The target is a carboxypeptidase-like regulatory domain-containing protein from Aquirufa.

Target sequence: MLAFLCLILLPNLEPQTIHGQIMDQRGNTLHGVRITMNHSRTISDTKGQFTINNVSEIGNIRFSAIGYSTYTQTIHAHLKDMKVILKEQIPEIGQQP

Starting binder sequence: GETVVYEVDLPDVDPKSRFFLNVPEPDDPDRHRQVPAEVRAERLPDGRTRVRLTVRAEDADGAGPDELAILVITGDSLEILPAPPNLREISRRQ

Predicted structure:
């Protein structure tokens, strides 16, 4: 009885692949952006494009690059494509509130 | 409760897309949470899409427009727009 209940309740999530492109706020593509989700990671190419494999449809996808604000997005749906704009960090030297 | 309306004009976006407002988590600013919003979107004469998101003030206060993000979902595609340059609060009620 207990073994059958555990088998029925096990999650049956299929891994998926997300493709995307990363740009700055001016529309320039961003090479070298680190993308992580679950235990998968990748880096954007010279056209700002990425493909991250073996991810679940639910989780947090994180985008980070030196000179840009890190952004983490929770996703709850089966997505095939993402278009991501990263915000440039403005150096604080000489620009204090 | 009190509600606020945020407005943004987006180029090259279908007004029939789904739109969401993301607000930074107070204890982890790298994370954003989607807040419940009533959304109205319309095509402007110049081709941009005007999006108005009505949210509860308690869900959005504590963050300025430069800390918010707009998400656009069209079919299976997601676009993330942090701090769009013309995102603005246009009204408050109650």
């Amino acid at each position: 009885m207990l073994a059958f209940l555990c088998l029925i309740l096990l999650p049956n999530l299929e891994p998926q692949t997300i493709h995307g492109q990363i740009m700055d706020q001016r529309g320039n593509t961003l090479h070298g952006v680190r993308i992580t989700m679950n235990h998968s990671r990748t880096i954007s190419d010279t056209k700002g494009q990425f493909t991250i494999n073996n991810v679940s449809e639910i989780g947090n996808i994180r985008f980070s690059a030196i000179g840009y604000s890190t952004y983490t997005q929770t996703i709850h749906a089966h997505l095939k494509d993402m278009k991501v704009i990263l915000k440039e960090q403005i150096p604080e030297i000489g620009q204090q509130p | 409760g009190e509600t606020v309306v945020y407005e943004v004009d987006l180029p090259d976006v279908d007004p029939k897309s789904r739109f969401f407002l993301n607000v930074p988590e107070p204890d982890d600013p790298d994370r954003h949470r989607q807040v419940p919003a009533e959304v109205r979107a319309e095509r402007l004469p110049d081709g941009r899409t005007r999006v108005r998101l009505t949210v509860r003030a308690e869900d959005a206060d504590g963050a300025g427009p430069d800390e918010l993000a707009i998400l656009v979902i069209t079919g299976d595609s997601l676009e993330i727009l942090p701090a769009p340059p013309n995102l603005r609060e246009i009204s408050r009620r109650q």

Every structure and binding outcome described here is a computational prediction, not a measurement.

## Variant 1: D30N

The binder's loop residue D30 forms a salt bridge with target R62, rests against T70 and shares a backbone hydrogen bond with T72. With D30N installed, the design is predicted to be an inferior binder. The variant cannot be placed reliably on the target. Asparagine keeps the shape of aspartate without its charge, so lost attraction to R62 may be responsible.

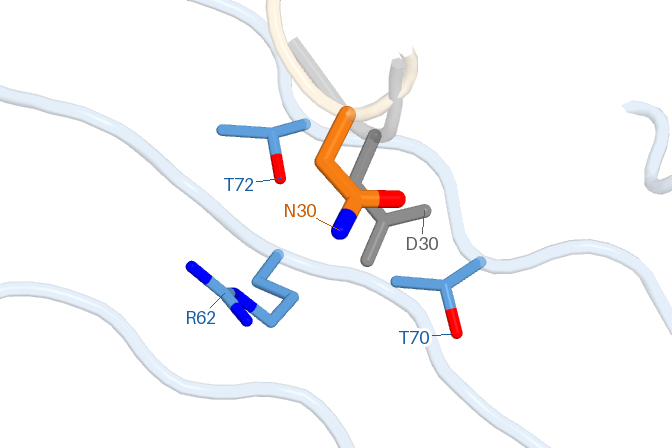
D30N beside target R62, T70 and T72, with the old side chain gray, the new one orange and target residues blue. These views use one predicted model apiece and draw its polar contacts as dashes; some don't hold up in repeat predictions, and the text doesn't count them.

## Variant 2: A69Q

A69, on binder strand 6, lies against target Y71. Set against the parent (the best design so far), the A69Q variant shows far weaker predicted binding. Its contacts are uncertain, but a long polar side chain plausibly fits poorly where a methyl group meets the aromatic ring.

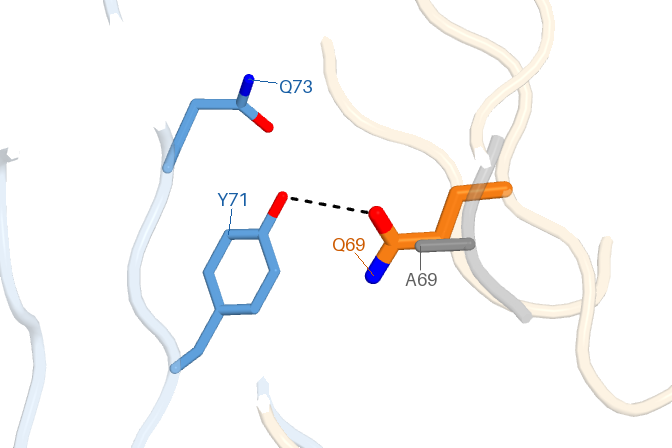
A69Q beside target Y71 and Q73.

## Variant 3: I80V

I80V shortens a residue on binder strand 7 that touches target Y71 and Q73 and pairs its backbone with K83 and I85. What follows is a predicted impairment of binding. No dependable complex emerges, though the missing carbon may be needed to fill the space beside the paired strands.

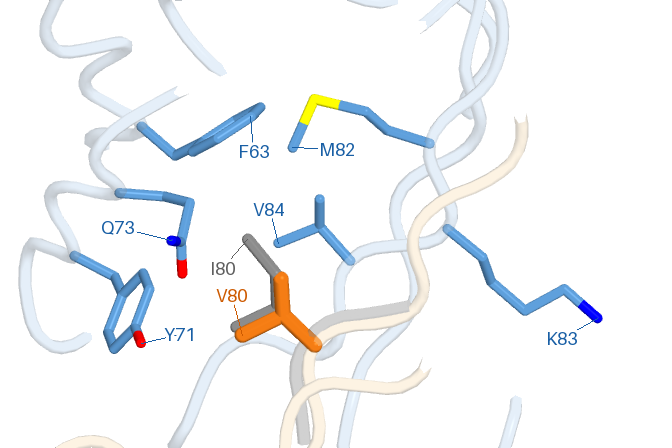
I80V among target F63, Y71, Q73, M82, K83 and V84.

## Variant 4: N22Y

N22, on binder strand 2, hydrogen-bonds to target Y71 and Q73. With N22Y installed, the binder is expected to be greatly inferior. Its position on the target is unresolved, but tyrosine is probably too large to reproduce the bonds of the compact amide.

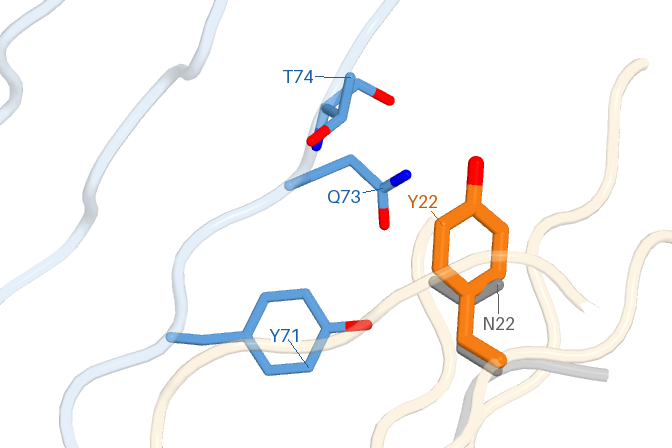
N22Y, overlaid on the parent's pose, with target Y71, Q73 and T74.

## Variant 5: H32S

H32, on binder strand 3, sits against target Y71. When the H32S variant is compared with the parent, its computed binding is weaker. The model settles on no trustworthy arrangement, and serine presumably offers too little surface to replace the histidine ring.

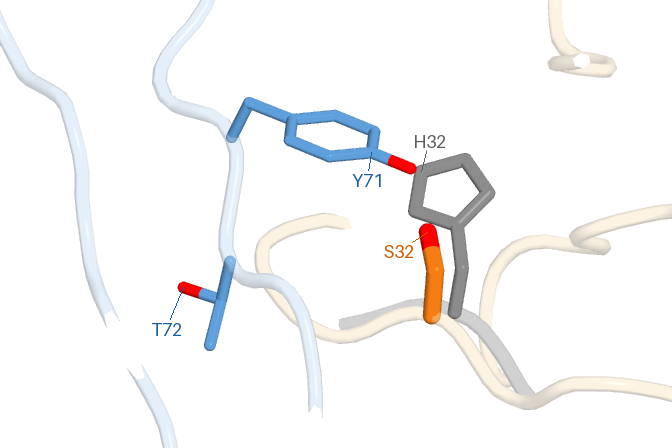
H32S beside target Y71 and T72.

## Variant 6: L78R

L78R changes a residue on binder strand 7 that contacts target L79 and M82 and makes backbone hydrogen bonds with D81 and K83. The predicted consequence is a severe impairment. New contacts cannot be assigned, but placing a charge against these nonpolar side chains is likely to be costly.

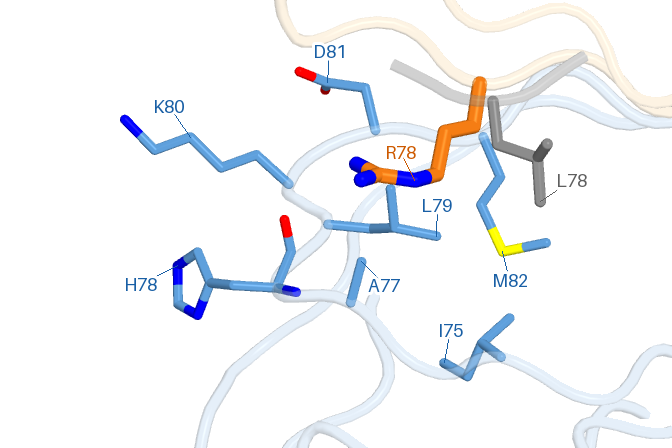
L78R, overlaid on the parent's pose, with target I75, L79, D81 and M82.

## Variant 7: D30L

D30L replaces the binder aspartate that meets target R62, T70 and T72. With leucine installed, the design is predicted to bind less well. Its placement is again uncertain. Since both polar and nonpolar neutral replacements fall short, the carboxylate appears useful in this parent.

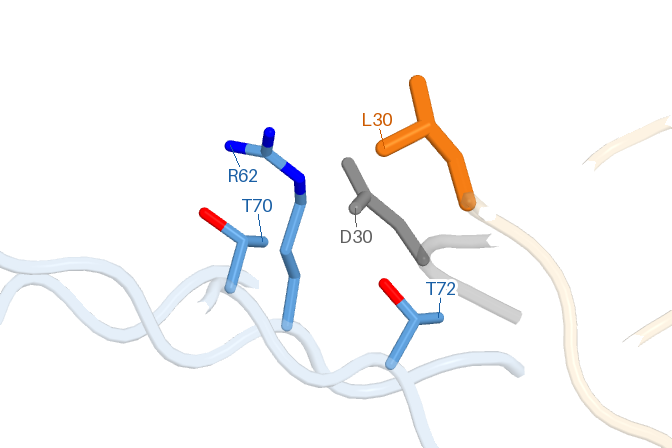
D30L, overlaid on the parent's pose, with target R62, T70 and T72.

## Variant 8: S77N

S77, on binder strand 7, only grazes target D81. The S77N variant is inferior to the parent in modelled binding and has no well-defined position on the target. So marginal a contact does not explain the loss. The starting design remains the parent.

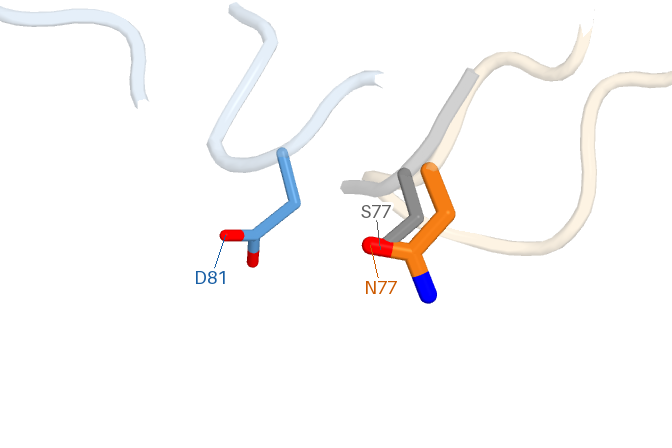
S77N beside target D81.

## Variant 9: L81I

L81I alters a residue on binder strand 7 that scarcely reaches target I85. What follows is a large predicted enhancement, and the edit is carried forward. Binder I81 now rests against I85, although binder L78 loses contact with target M82. Isoleucine branches close to the backbone and favors extended strands, so it may both improve local packing and steady the pairing strand.

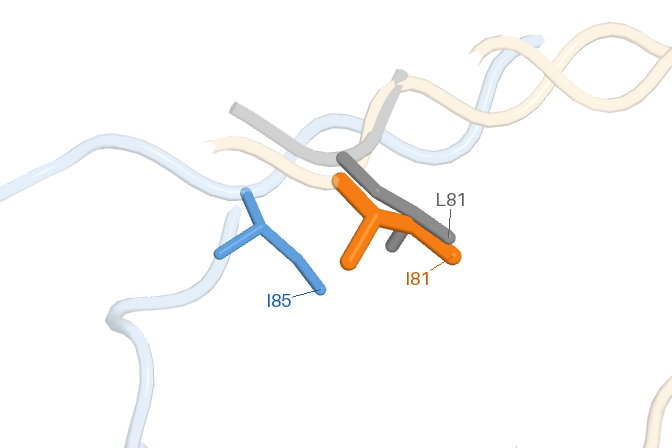
L81I beside target I85.

## Variant 10: L71N

L71, on binder strand 6, leans against target Q73. With L71N installed, the design is predicted to be a superior binder and becomes the parent. The new amide hydrogen-bonds to Q73, suggesting that this polar residue is better served by a polar partner.

Elsewhere, binder H32 gains a backbone hydrogen bond with target T72, and binder L78 and I80 gain contact with target M82. Binder R31 leaves target T72, and binder D30 loses its salt bridge to target R62, which therefore seems dispensable in this setting.

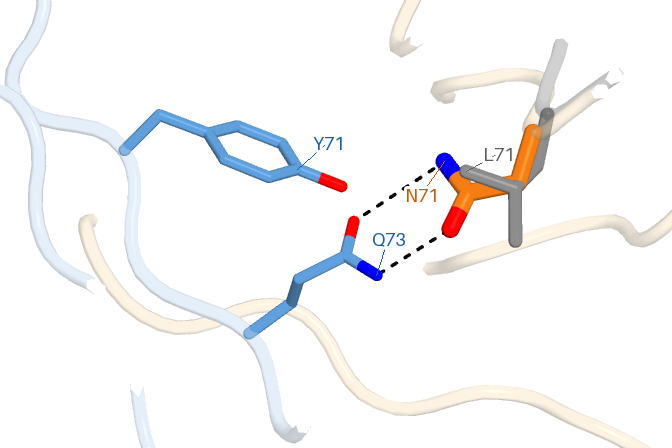
L71N beside target Y71 and Q73.

## Variant 11: L78S

Binder L78 once more touches target L79 and M82 while pairing with the backbone of D81 and K83. Set against the parent, the L78S variant has far poorer predicted binding. Serine keeps the pairing and the L79 contact but does not reach M82. Binder N71, I80 and P82 also lose their respective interactions with target Q73, M82 and Y71. Together with L78R, this suggests that the position needs nonpolar bulk.

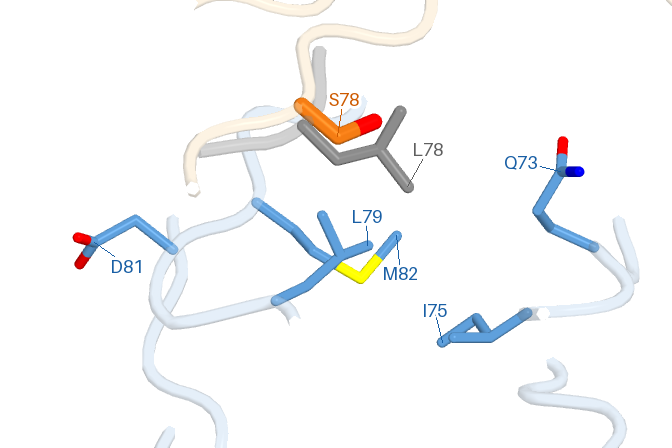
L78S among target Q73, I75, L79, D81 and M82.

## Variant 12: A69L

A69L enlarges the binder alanine that faces target Y71. Computed binding is sharply impaired. Leucine still touches Y71, but the hydrogen bonds from binder N22 to target Q73 and from binder H32 to target T72 disappear, as does the contact of binder I80 with target M82. Since glutamine is also unfavorable, size is the likely problem: a larger side chain may wedge the surfaces apart.

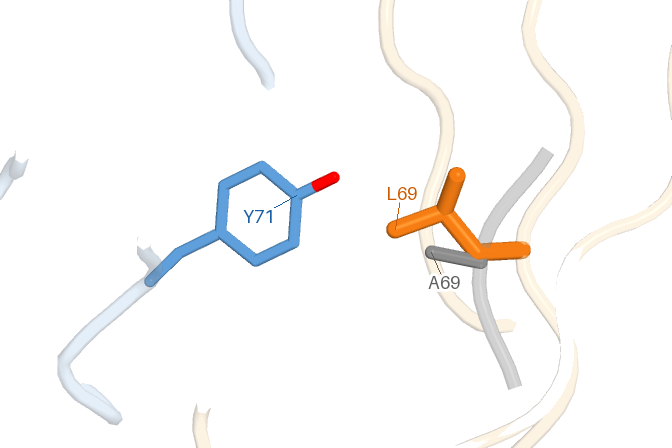
A69L beside target Y71.

## Variant 13: D76G

The binder's loop residue D76 lies against target K80 and makes backbone hydrogen bonds with K80 and D81. With D76G installed, the binder is expected to be much inferior. Glycine retains only the backbone bond to K80, while binder P82 and A83 lose touch with target Y71 and K87, respectively. Removing an acidic side chain beside lysine and loosening the loop before strand 7 may both contribute.

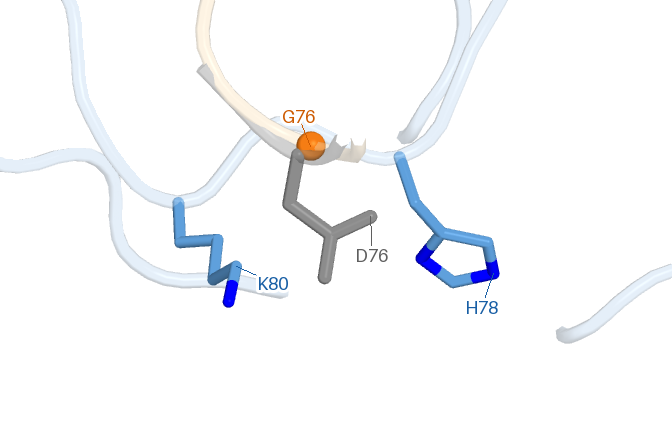
D76G beside target H78 and K80.

## Variant 14: P82V

P82, on binder strand 7, contacts target Y71 and I85, and its backbone hydrogen-bonds to Q25. Compared with the parent, which carries L81I+L71N, the P82V variant shows superior predicted binding and is adopted. Valine keeps these interactions, reaches target L86 and K87, and adds a backbone hydrogen bond with I85. Proline lacks a backbone NH, so supplying one probably extends the strand pairing. Binder E79 also gains a salt bridge with target K83, and binder I80 exchanges target M82 for F63.

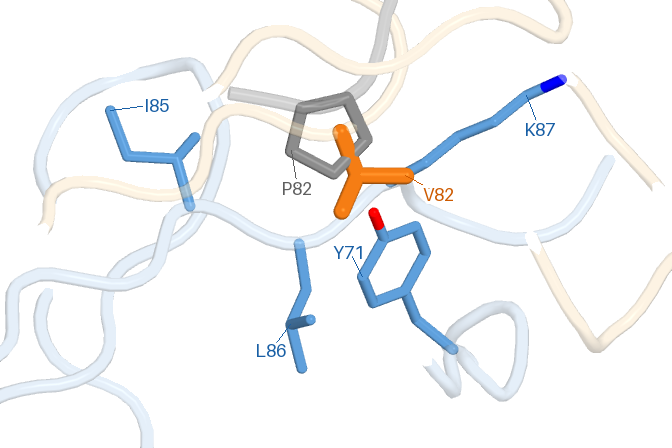
P82V among target Y71, I85, L86 and K87.

## Variant 15: V82Q

V82Q replaces the binder valine that engages target Q25, Y71, I85, L86 and K87. Essentially no net effect on binding is predicted, and valine stays. Glutamine preserves the backbone bonds to Q25 and I85 and still touches Y71 and K87. It gives up packing against I85 and L86 but hydrogen-bonds to the K87 backbone, while binder I80 regains target M82. These changes may offset one another, and the tie suggests that backbone pairing matters more here than the particular side chain.

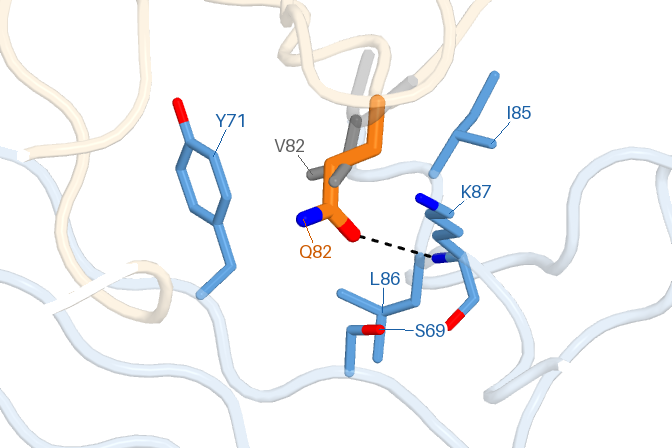
V82Q among target S69, Y71, I85, L86 and K87.

## Variant 16: H32L

Binder H32 rests against target Y71 and now shares a backbone hydrogen bond with T72. With H32L installed, the design is predicted to be a far inferior binder. Leucine keeps both interactions, yet binder N22 loses its hydrogen bonds to target Y71 and Q73, and binder I80 parts from Q73. As serine is also unfavorable, the flat, polar histidine ring may help hold this region in alignment.

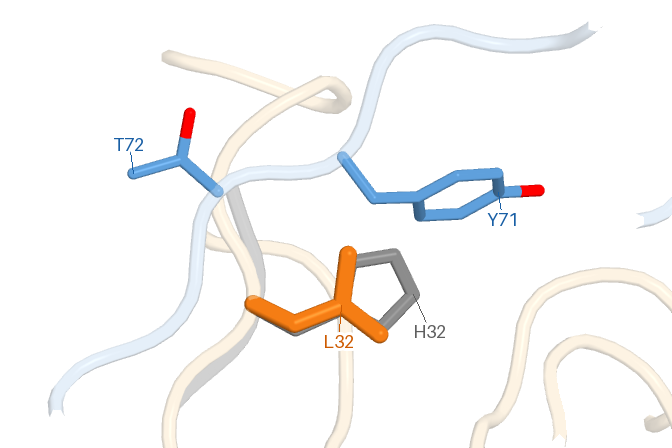
H32L beside target Y71 and T72.

## What the target asks of a binder

The best design carries L81I+L71N+P82V and is predicted to bind far better than the starting design, with a confidently modelled interface.

Final binder sequence: GETVVYEVDLPDVDPKSRFFLNVPEPDDPDRHRQVPAEVRAERLPDGRTRVRLTVRAEDADGAGPDELAINVITGDSLEIIVAPPNLREISRRQ

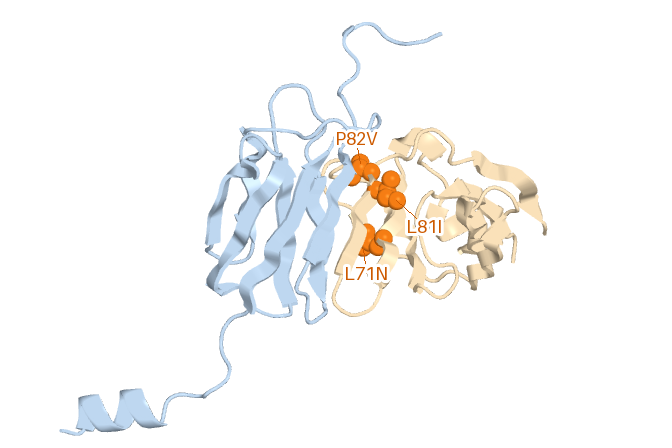
The final complex, with the target pale blue, the binder pale orange and the side chains changed by L81I+L71N+P82V as orange spheres.

The predictions favor a binder whose strand 7 and preceding loop pair, backbone to backbone, with the target from K80 to I85. Along this stretch of the binder, they favor nonpolar bulk at L78 against target L79 and M82, isoleucine at 80 against target F63, Y71, Q73 and V84, and isoleucine at 81 against target I85. Binder position 82 appears to need a backbone NH, with valine and glutamine serving about equally. Binder D76 and E79 complement target K80 and K83, although E79 is untested by any edit.

Around target Y71 and Q73, the predictions favor compact hydrogen-bonding amides at binder positions 22 and 71, histidine at 32 and a small alanine at 69. Aspartate at 30 and serine at 77 are preferred to the replacements tried, for less certain reasons. The binder edits to avoid, on these predictions, are added bulk at 22 or 69, a charged or small polar residue at 78, a shorter side chain at 80, loss of the ring at 32 and glycine at 76.